User: The target is the bacterial ATP-dependent Clp protease adapter protein ClpS.

Target sequence: MSKQNLEEIIQTGIADTELSTEISTAIKRPRKYKVLLLNDDYTPMDFVVEVLKHFFHLNEEVAIQVMLQVHFQGKGVCGVFTRDIAETKVALVNEYARMNQHPLLSSMEPE

Starting nanobody, numbered sequentially: QVQLQESGGGLVQPGGSLRLSCAASGFIIRNSMMSWVRQAPGEGREWVSVIMAGSDSQYYVDSVKGRFTIARDNVKNTLYLLMDSLKSDDTAVYYCAKGDDSSRLGGWKYWGQGTQVTVSS

In silico complex, binder last:
Amino acid sequence: MSKQNLEEIIQTGIADTELSTEISTAIKRPRKYKVLLLNDDYTPMDFVVEVLKHFFHLNEEVAIQVMLQVHFQGKGVCGVFTRDIAETKVALVNEYARMNQHPLLSSMEPE
Amino acid sequence: QVQLQESGGGLVQPGGSLRLSCAASGFIIRNSMMSWVRQAPGEGREWVSVIMAGSDSQYYVDSVKGRFTIARDNVKNTLYLLMDSLKSDDTAVYYCAKGDDSSRLGGWKYWGQGTQVTVSS
């Protein structure tokens, strides 16, 4: 099997309906991106843990550790993904936070 | 007035043990999220351990899991960090910090002055 297309599919490994919208730009050798949550003074800690469990599939202990990283370090890494998946995760988290009237902000940066 | 005073630091050989204390005044320690944070020379602050308000839930950074224990004595209104199997990488100033009572993501507002822990052979 050719390495180009299989490597992209294997690296993402996620059957997420949002992923299909972004696949068209990932034919190239994908660069990985960190998805981050940023600290603020208003978002409840429990909400941050829920976001980490739901959108990034972290277990509760790991989700709490990432939330504490956000709290103490100003930002925390939720996971590492190809560009298309990272953009989707950022958008979904930010939409979810605003629907629940929280200022929590997700962003992304190169690994 | 919220005040935190750390003590119990010192010089210890690798493999040794120390107990840090943080005497708290101006609030009831059981009602607050409390933490230990350390700062090694030339580095930023690193959280070490957290104990949640009202519960026994305790969290540790991976580098200290199994070696350090956070505990509080609600009668003495004092936070402890029991440190075992100390390594040279544990050398730092250790701070006690009080979290915001609102359970919001934002800041640790109150800090002690710190106690120096030095691990060297």

All structures and binding effects here are computed predictions, not measurements.

What does S103→G do in the binder's CDR3?

Advisor: It gives a far better predicted binder, which becomes the reference for subsequent mutations. Serine and glycine both make a backbone-to-backbone hydrogen bond with target M45, while nearby binder L105 shifts its packing from target N39 to D40. These small changes hardly explain so large a gain, though glycine may let the loop bend more comfortably.

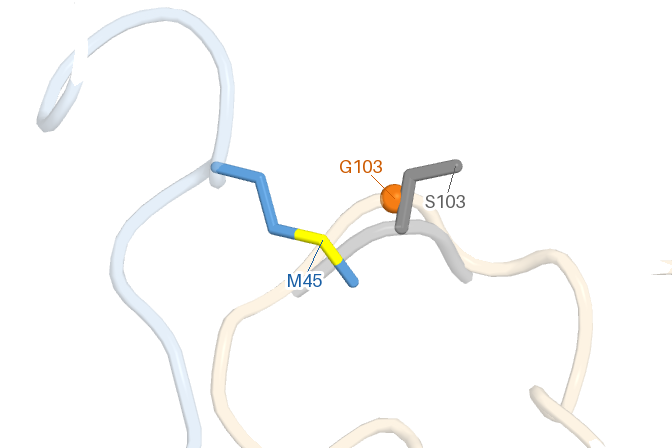
S103→G beside target M45, with the old side chain in gray, the new in orange and target residues in blue. Here and below, any dashes link polar atoms that lie close in one sampled model; the description keeps to bonds found in a majority of the models.

User: What about L105→Y, in the same loop?

Advisor: This mutant is a far poorer predicted binder than the reference. Leucine rests against target D40 and the hydrophobic V48, M67 and V70. Tyrosine keeps those hydrophobic partners and adds contacts, including hydrogen bonds to the backbone of target M67 and H71, but binder S35, E46 and W47 lose their respective contacts with target F72, Q73 and Q69. Fitting the larger ring may displace the rest of the binder.

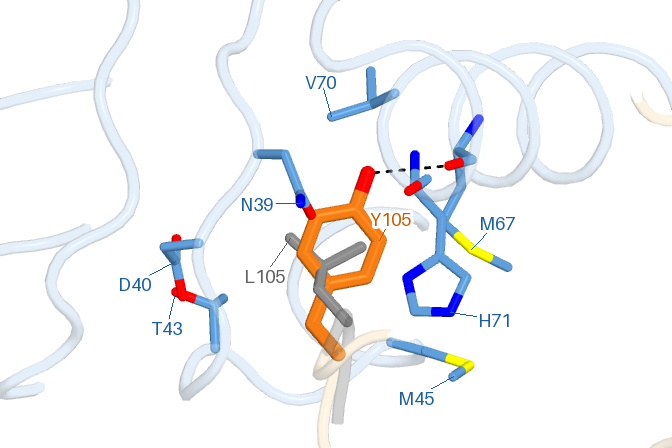
L105→Y among target N39, D40, T43, M45, M67, V70 and H71.

User: How does G106→E fare next door?

Advisor: It makes a much poorer predicted binder. The glycine backbone hydrogen-bonds to the backbone of target D40, whereas glutamate loses that bond and lies against target D41. A carboxylate beside two aspartates is probably unwelcome, although simply adding a side chain could be the problem.

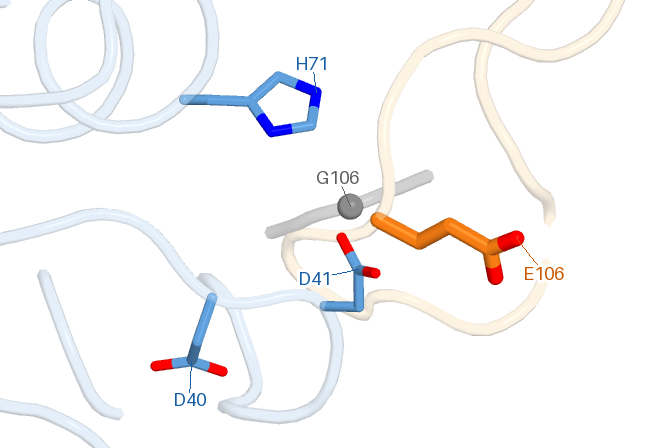
G106→E with target D40, D41 and H71.

User: What if position 103 takes valine, G103→V?

Advisor: The result is a far poorer predicted binder, so G103 stays. Valine preserves the backbone bond to target M45 and also packs against that residue, but binder E46 and W47 lose contacts with target Q73, Q65 and Q69. With glycine ahead of both serine and valine, the loop seems to need flexibility or minimal bulk here.

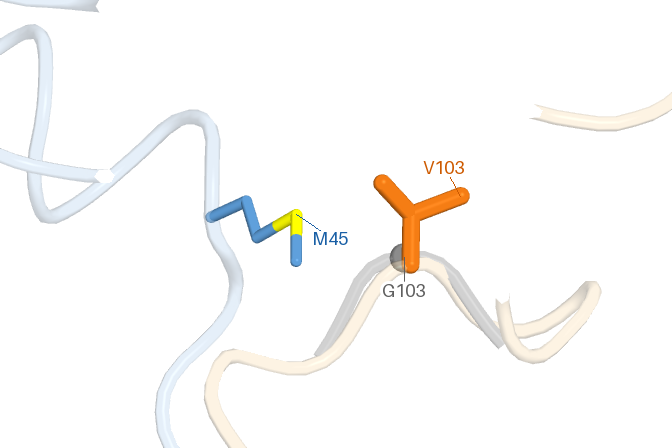
G103→V next to target M45.

User: Over in CDR2, what comes of Y59→V?

Advisor: That mutant is a much poorer predicted binder. In the reference, tyrosine lies against E61 and I64 on a target helix. Valine may be too short to cover that surface, but the mutant cannot be placed reliably on the target, so its contacts are unknown.

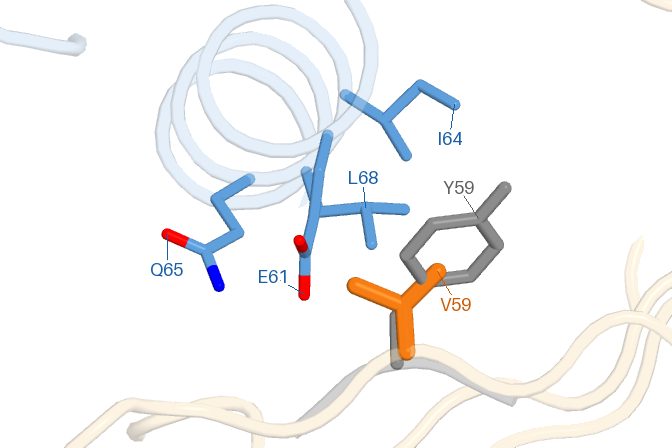
Y59→V with target E61, I64, Q65 and L68.

User: And R104→Y, in CDR3?

Advisor: It is a poorer predicted binder than the reference. Arginine both packs against target Y42 and hydrogen-bonds to its backbone. Tyrosine touches target Y42 and P44 without forming that bond, which suggests that ring packing cannot replace the polar contact.

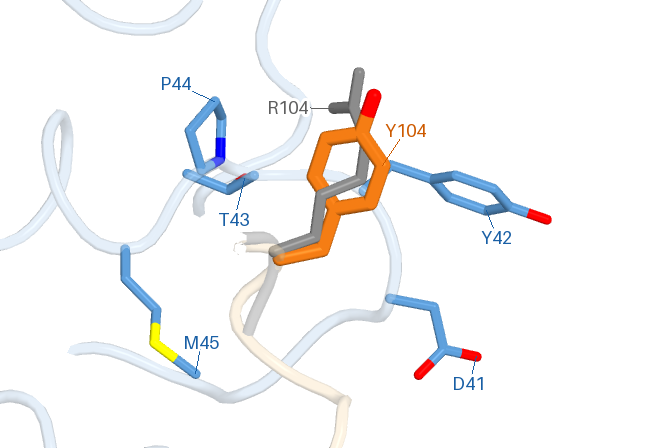
R104→Y alongside target residues D41 to M45.

User: What happens when R104→G removes that side chain?

Advisor: The design becomes a far poorer predicted binder. Glycine has nothing with which to reproduce arginine's packing and hydrogen bond at target Y42, and it may loosen an already glycine-rich loop. Both ideas are inferences, since the modelled complex is too uncertain to inspect.

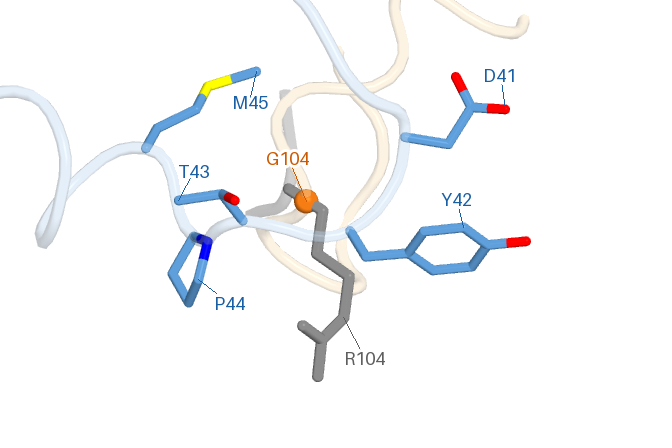
R104→G with target residues D41 to M45.

User: What does G99→D do, near the start of CDR3?

Advisor: It yields a better predicted binder, and the reference now carries D99 along with G103. Glycine has no consistent target contact, while aspartate hydrogen-bonds to target H71. Binder L105 trades its backbone bond to that histidine for packing against it, and both binder R104 and L105 gain packing on target T43. The carboxylate plausibly helps by giving the histidine a polar partner from a previously idle position.

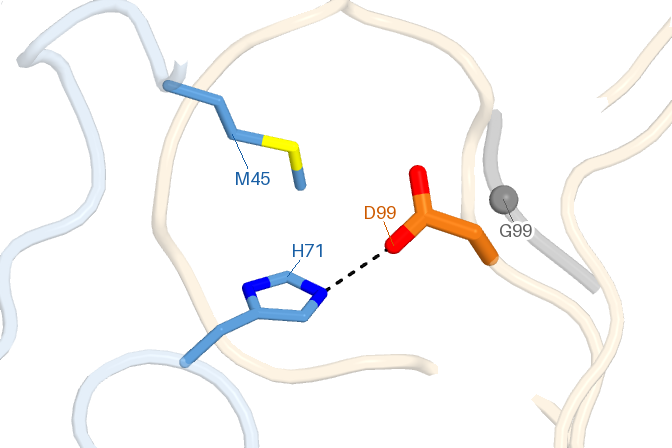
G99→D near target M45 and H71.

User: How does G106→I compare with this reference?

Advisor: It is a much poorer predicted binder. Isoleucine retains glycine's backbone bonds to target D40 and H71, but loses the one to N39 and presses against D41. Its binder neighbours R104 and L105 also lose some packing. Because isoleucine is uncharged, bulk or backbone restriction fits both this result and the glutamate one better than charge alone.

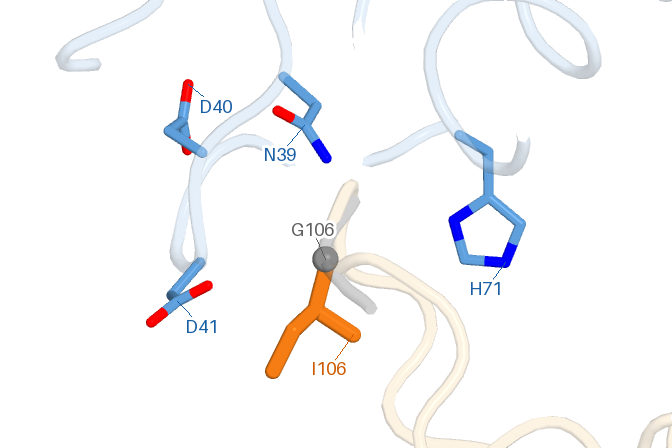
G106→I beside target N39, D40, D41 and H71.

User: What is the effect of Q58→T in CDR2?

Advisor: The mutant is a comparable predicted binder, and the reference keeps Q58. Neither glutamine nor threonine touches the target consistently, which probably explains the indifference. A backbone hydrogen bond appears between binder G107 and target H71, without a clear benefit.

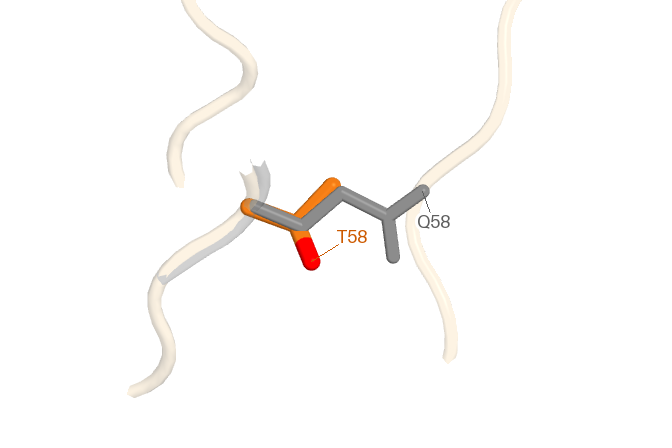
Q58→T, with no target residue near enough to be drawn.

User: And its neighbour, with Y59→N?

Advisor: This one is a far poorer predicted binder. Tyrosine packs against target I64 in the current reference, while asparagine touches target L68 instead. Taken with the valine result, this suggests that the helix surface needs the reach and broad face of an aromatic ring.

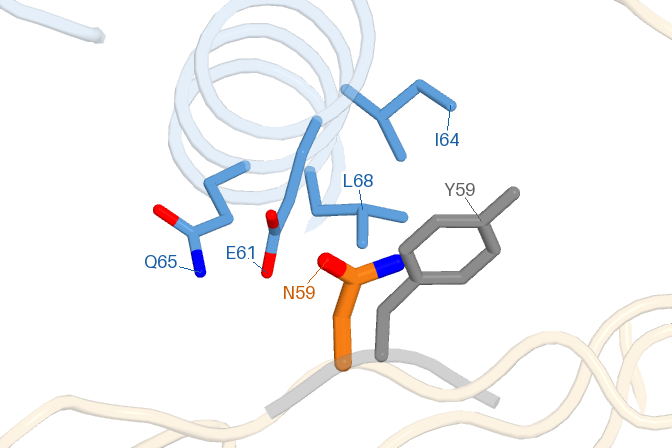
Y59→N facing target E61, I64, Q65 and L68.

User: Back in CDR3, how does L105→F turn out?

Advisor: Phenylalanine makes a poorer predicted binder. It keeps leucine's packing partners and adds target D41 and M45, but the backbone bond of binder G106 moves from target D40 to D41, and binder S35 loses touch with target F72. As with tyrosine, a ring seems to win local contacts at the expense of the surrounding fit.

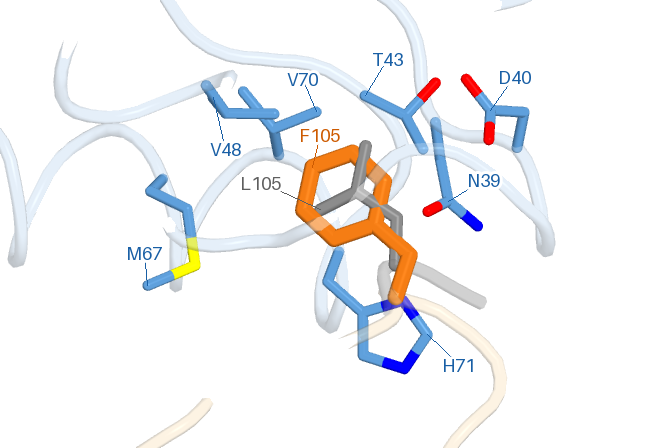
L105→F among target N39, D40, T43, V48, M67, V70 and H71.

User: What about reversing a charge with R104→E?

Advisor: It produces a poorer predicted binder. Glutamate still touches target Y42, but lacks arginine's hydrogen bond to that backbone and its packing on target T43 and P44. All the substitutions here fit a preference for a long side chain that can donate a hydrogen bond to the backbone carbonyl.

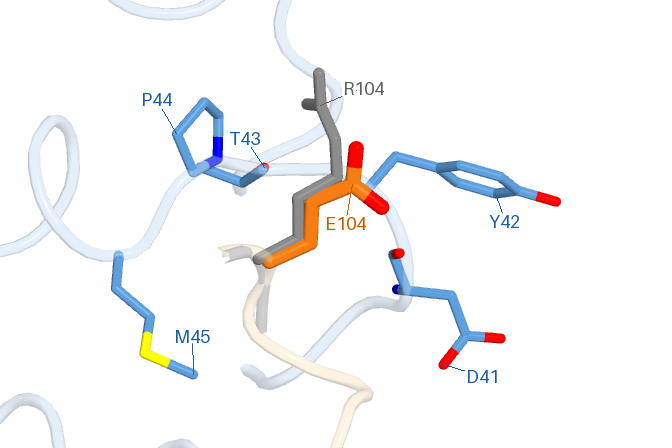
R104→E alongside target residues D41 to M45.

User: What does W108→P do, further along CDR3?

Advisor: This mutant is a better predicted binder, so P108 joins D99 and G103 in the reference. Tryptophan packs against target H71 and F72, and proline keeps only F72. However, binder G107 gains a backbone-to-backbone bond with target H71, binder M33 reaches target F72, and binder W47 hydrogen-bonds to target Q69. The smaller, more rigid residue may seat the loop better, outweighing the loss of a salt bridge between binder K65 and target E61.

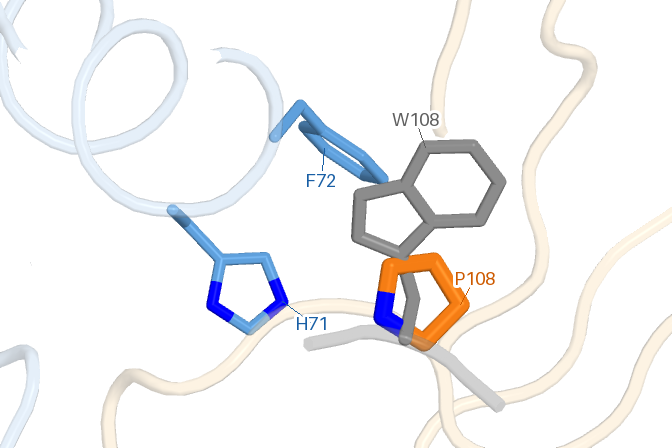
W108→P next to target H71 and F72.

User: How does the polar substitution L105→Q fare?

Advisor: It is a poorer predicted binder than the new reference. Glutamine keeps the backbone bond to target T43 and hydrogen-bonds to target H71, but gives up leucine's packing on N39, D40, T43 and V70. An amide is probably a worse match for this largely hydrophobic pocket, where it must shed water to enter.

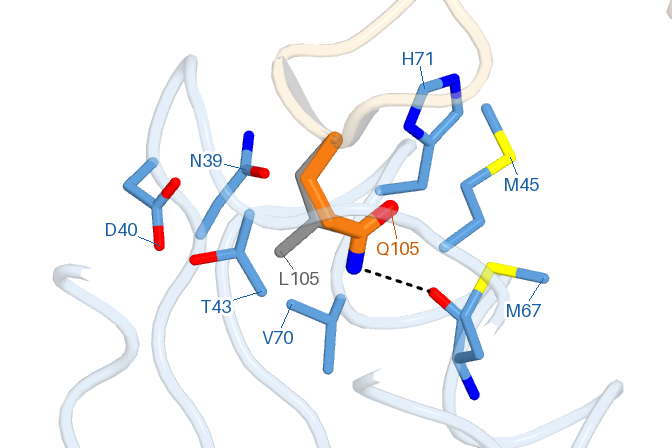
L105→Q among target N39, D40, T43, M45, M67, V70 and H71.

User: What comes of G106→L?

Advisor: The outcome is a far poorer predicted binder. Leucine lies against target D41 and loses glycine's backbone bonds to target N39 and D40. Binder L105 takes over the bond to D40, suggesting that the loop rearranges to accommodate the side chain.

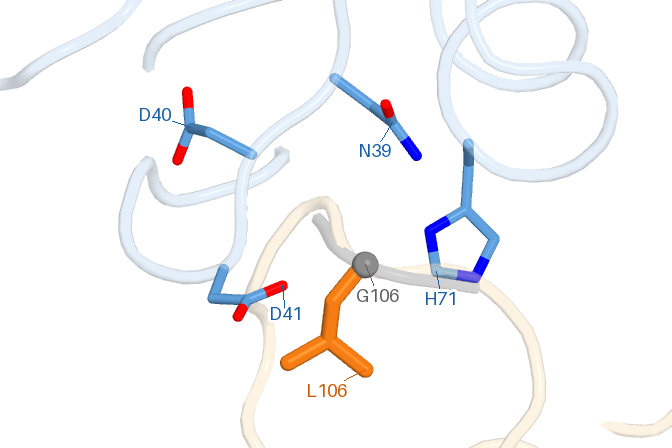
G106→L with target N39, D40, D41 and H71.

User: In CDR1, what does S35→I do?

Advisor: Isoleucine gives a poorer predicted binder. It touches target F72 just as serine does, but binder M33 and V37 lose their contacts with that ring, and binder W47 loses its hydrogen bond to target Q69. The small serine probably leaves room for the ring to settle among several binder residues.

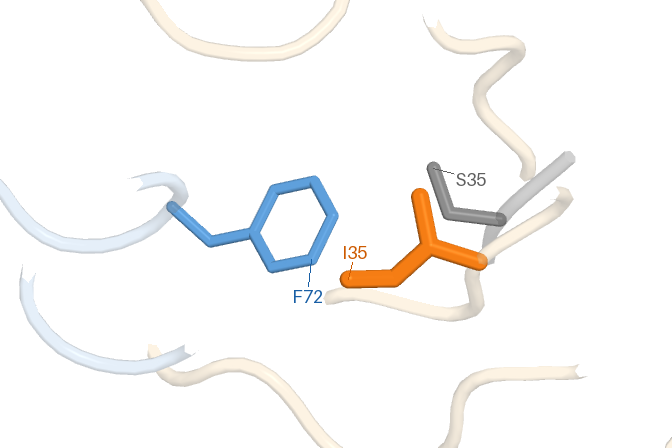
S35→I beside target F72.

User: And G106→R, which puts a positive charge near the target's aspartates?

Advisor: It is a much poorer predicted binder. Arginine keeps the backbone bond to target D40, packs against D41 and hydrogen-bonds to its backbone, but loses glycine's bond to N39. Elsewhere the changes are mixed: binder K65 regains its salt bridge with target E61, for instance, while binder R104 loses packing on target T43. Acidic, hydrophobic and basic replacements all fall far behind, which points to a need for glycine's size or backbone freedom.

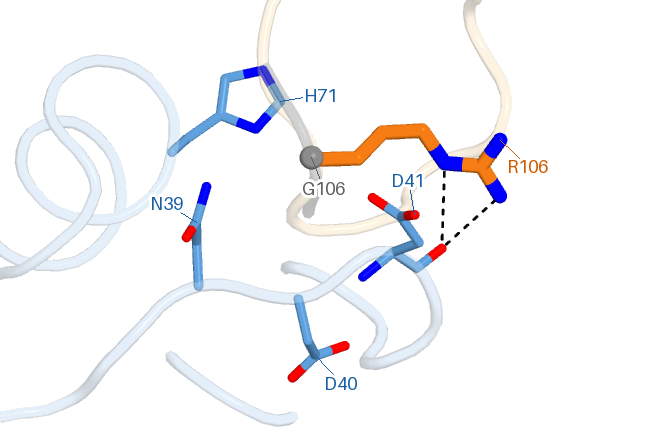
G106→R near target N39, D40, D41 and H71.

User: Which design is best overall?

Advisor: The reference carrying S103→G, G99→D and W108→P, all in CDR3. It is a far better predicted binder than the starting nanobody, and its interface is modelled with confidence.

Its sequence is: QVQLQESGGGLVQPGGSLRLSCAASGFIIRNSMMSWVRQAPGEGREWVSVIMAGSDSQYYVDSVKGRFTIARDNVKNTLYLLMDSLKSDDTAVYYCAKDDDSGRLGGPKYWGQGTQVTVSS

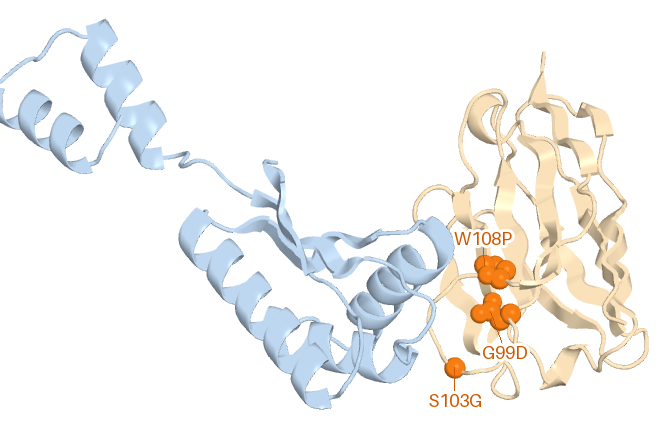
The whole final complex, with the target in pale blue, the binder in pale orange and the side chains that differ from the start as orange spheres.

User: What does this target want from a binder?

Advisor: The predictions favor a CDR3 that lays its backbone along target N39 to M45 and sets a medium-sized aliphatic side chain, L105, against target V48, M67 and V70. Around that leucine, they favor glycine at binder positions 103 and 106, and arginine at 104 to reach the backbone of target Y42. Binder D99 and the G107 backbone supply hydrogen bonds to target H71, with proline preferred over tryptophan at 108.

Beyond CDR3, target F72 sits among binder M33, S35, V37, W47 and V50, where a small residue at 35 appears to suit it. The aromatic binder Y59 covers target I64 and L68, while position 58 tolerates threonine.

The predictions argue against bulk at binder positions 35, 103 and 106, aromatic rings or an amide at 105, small side chains at 59, and replacing R104. Extra contacts at one position tend not to help when they cost the neighbouring residues their fit.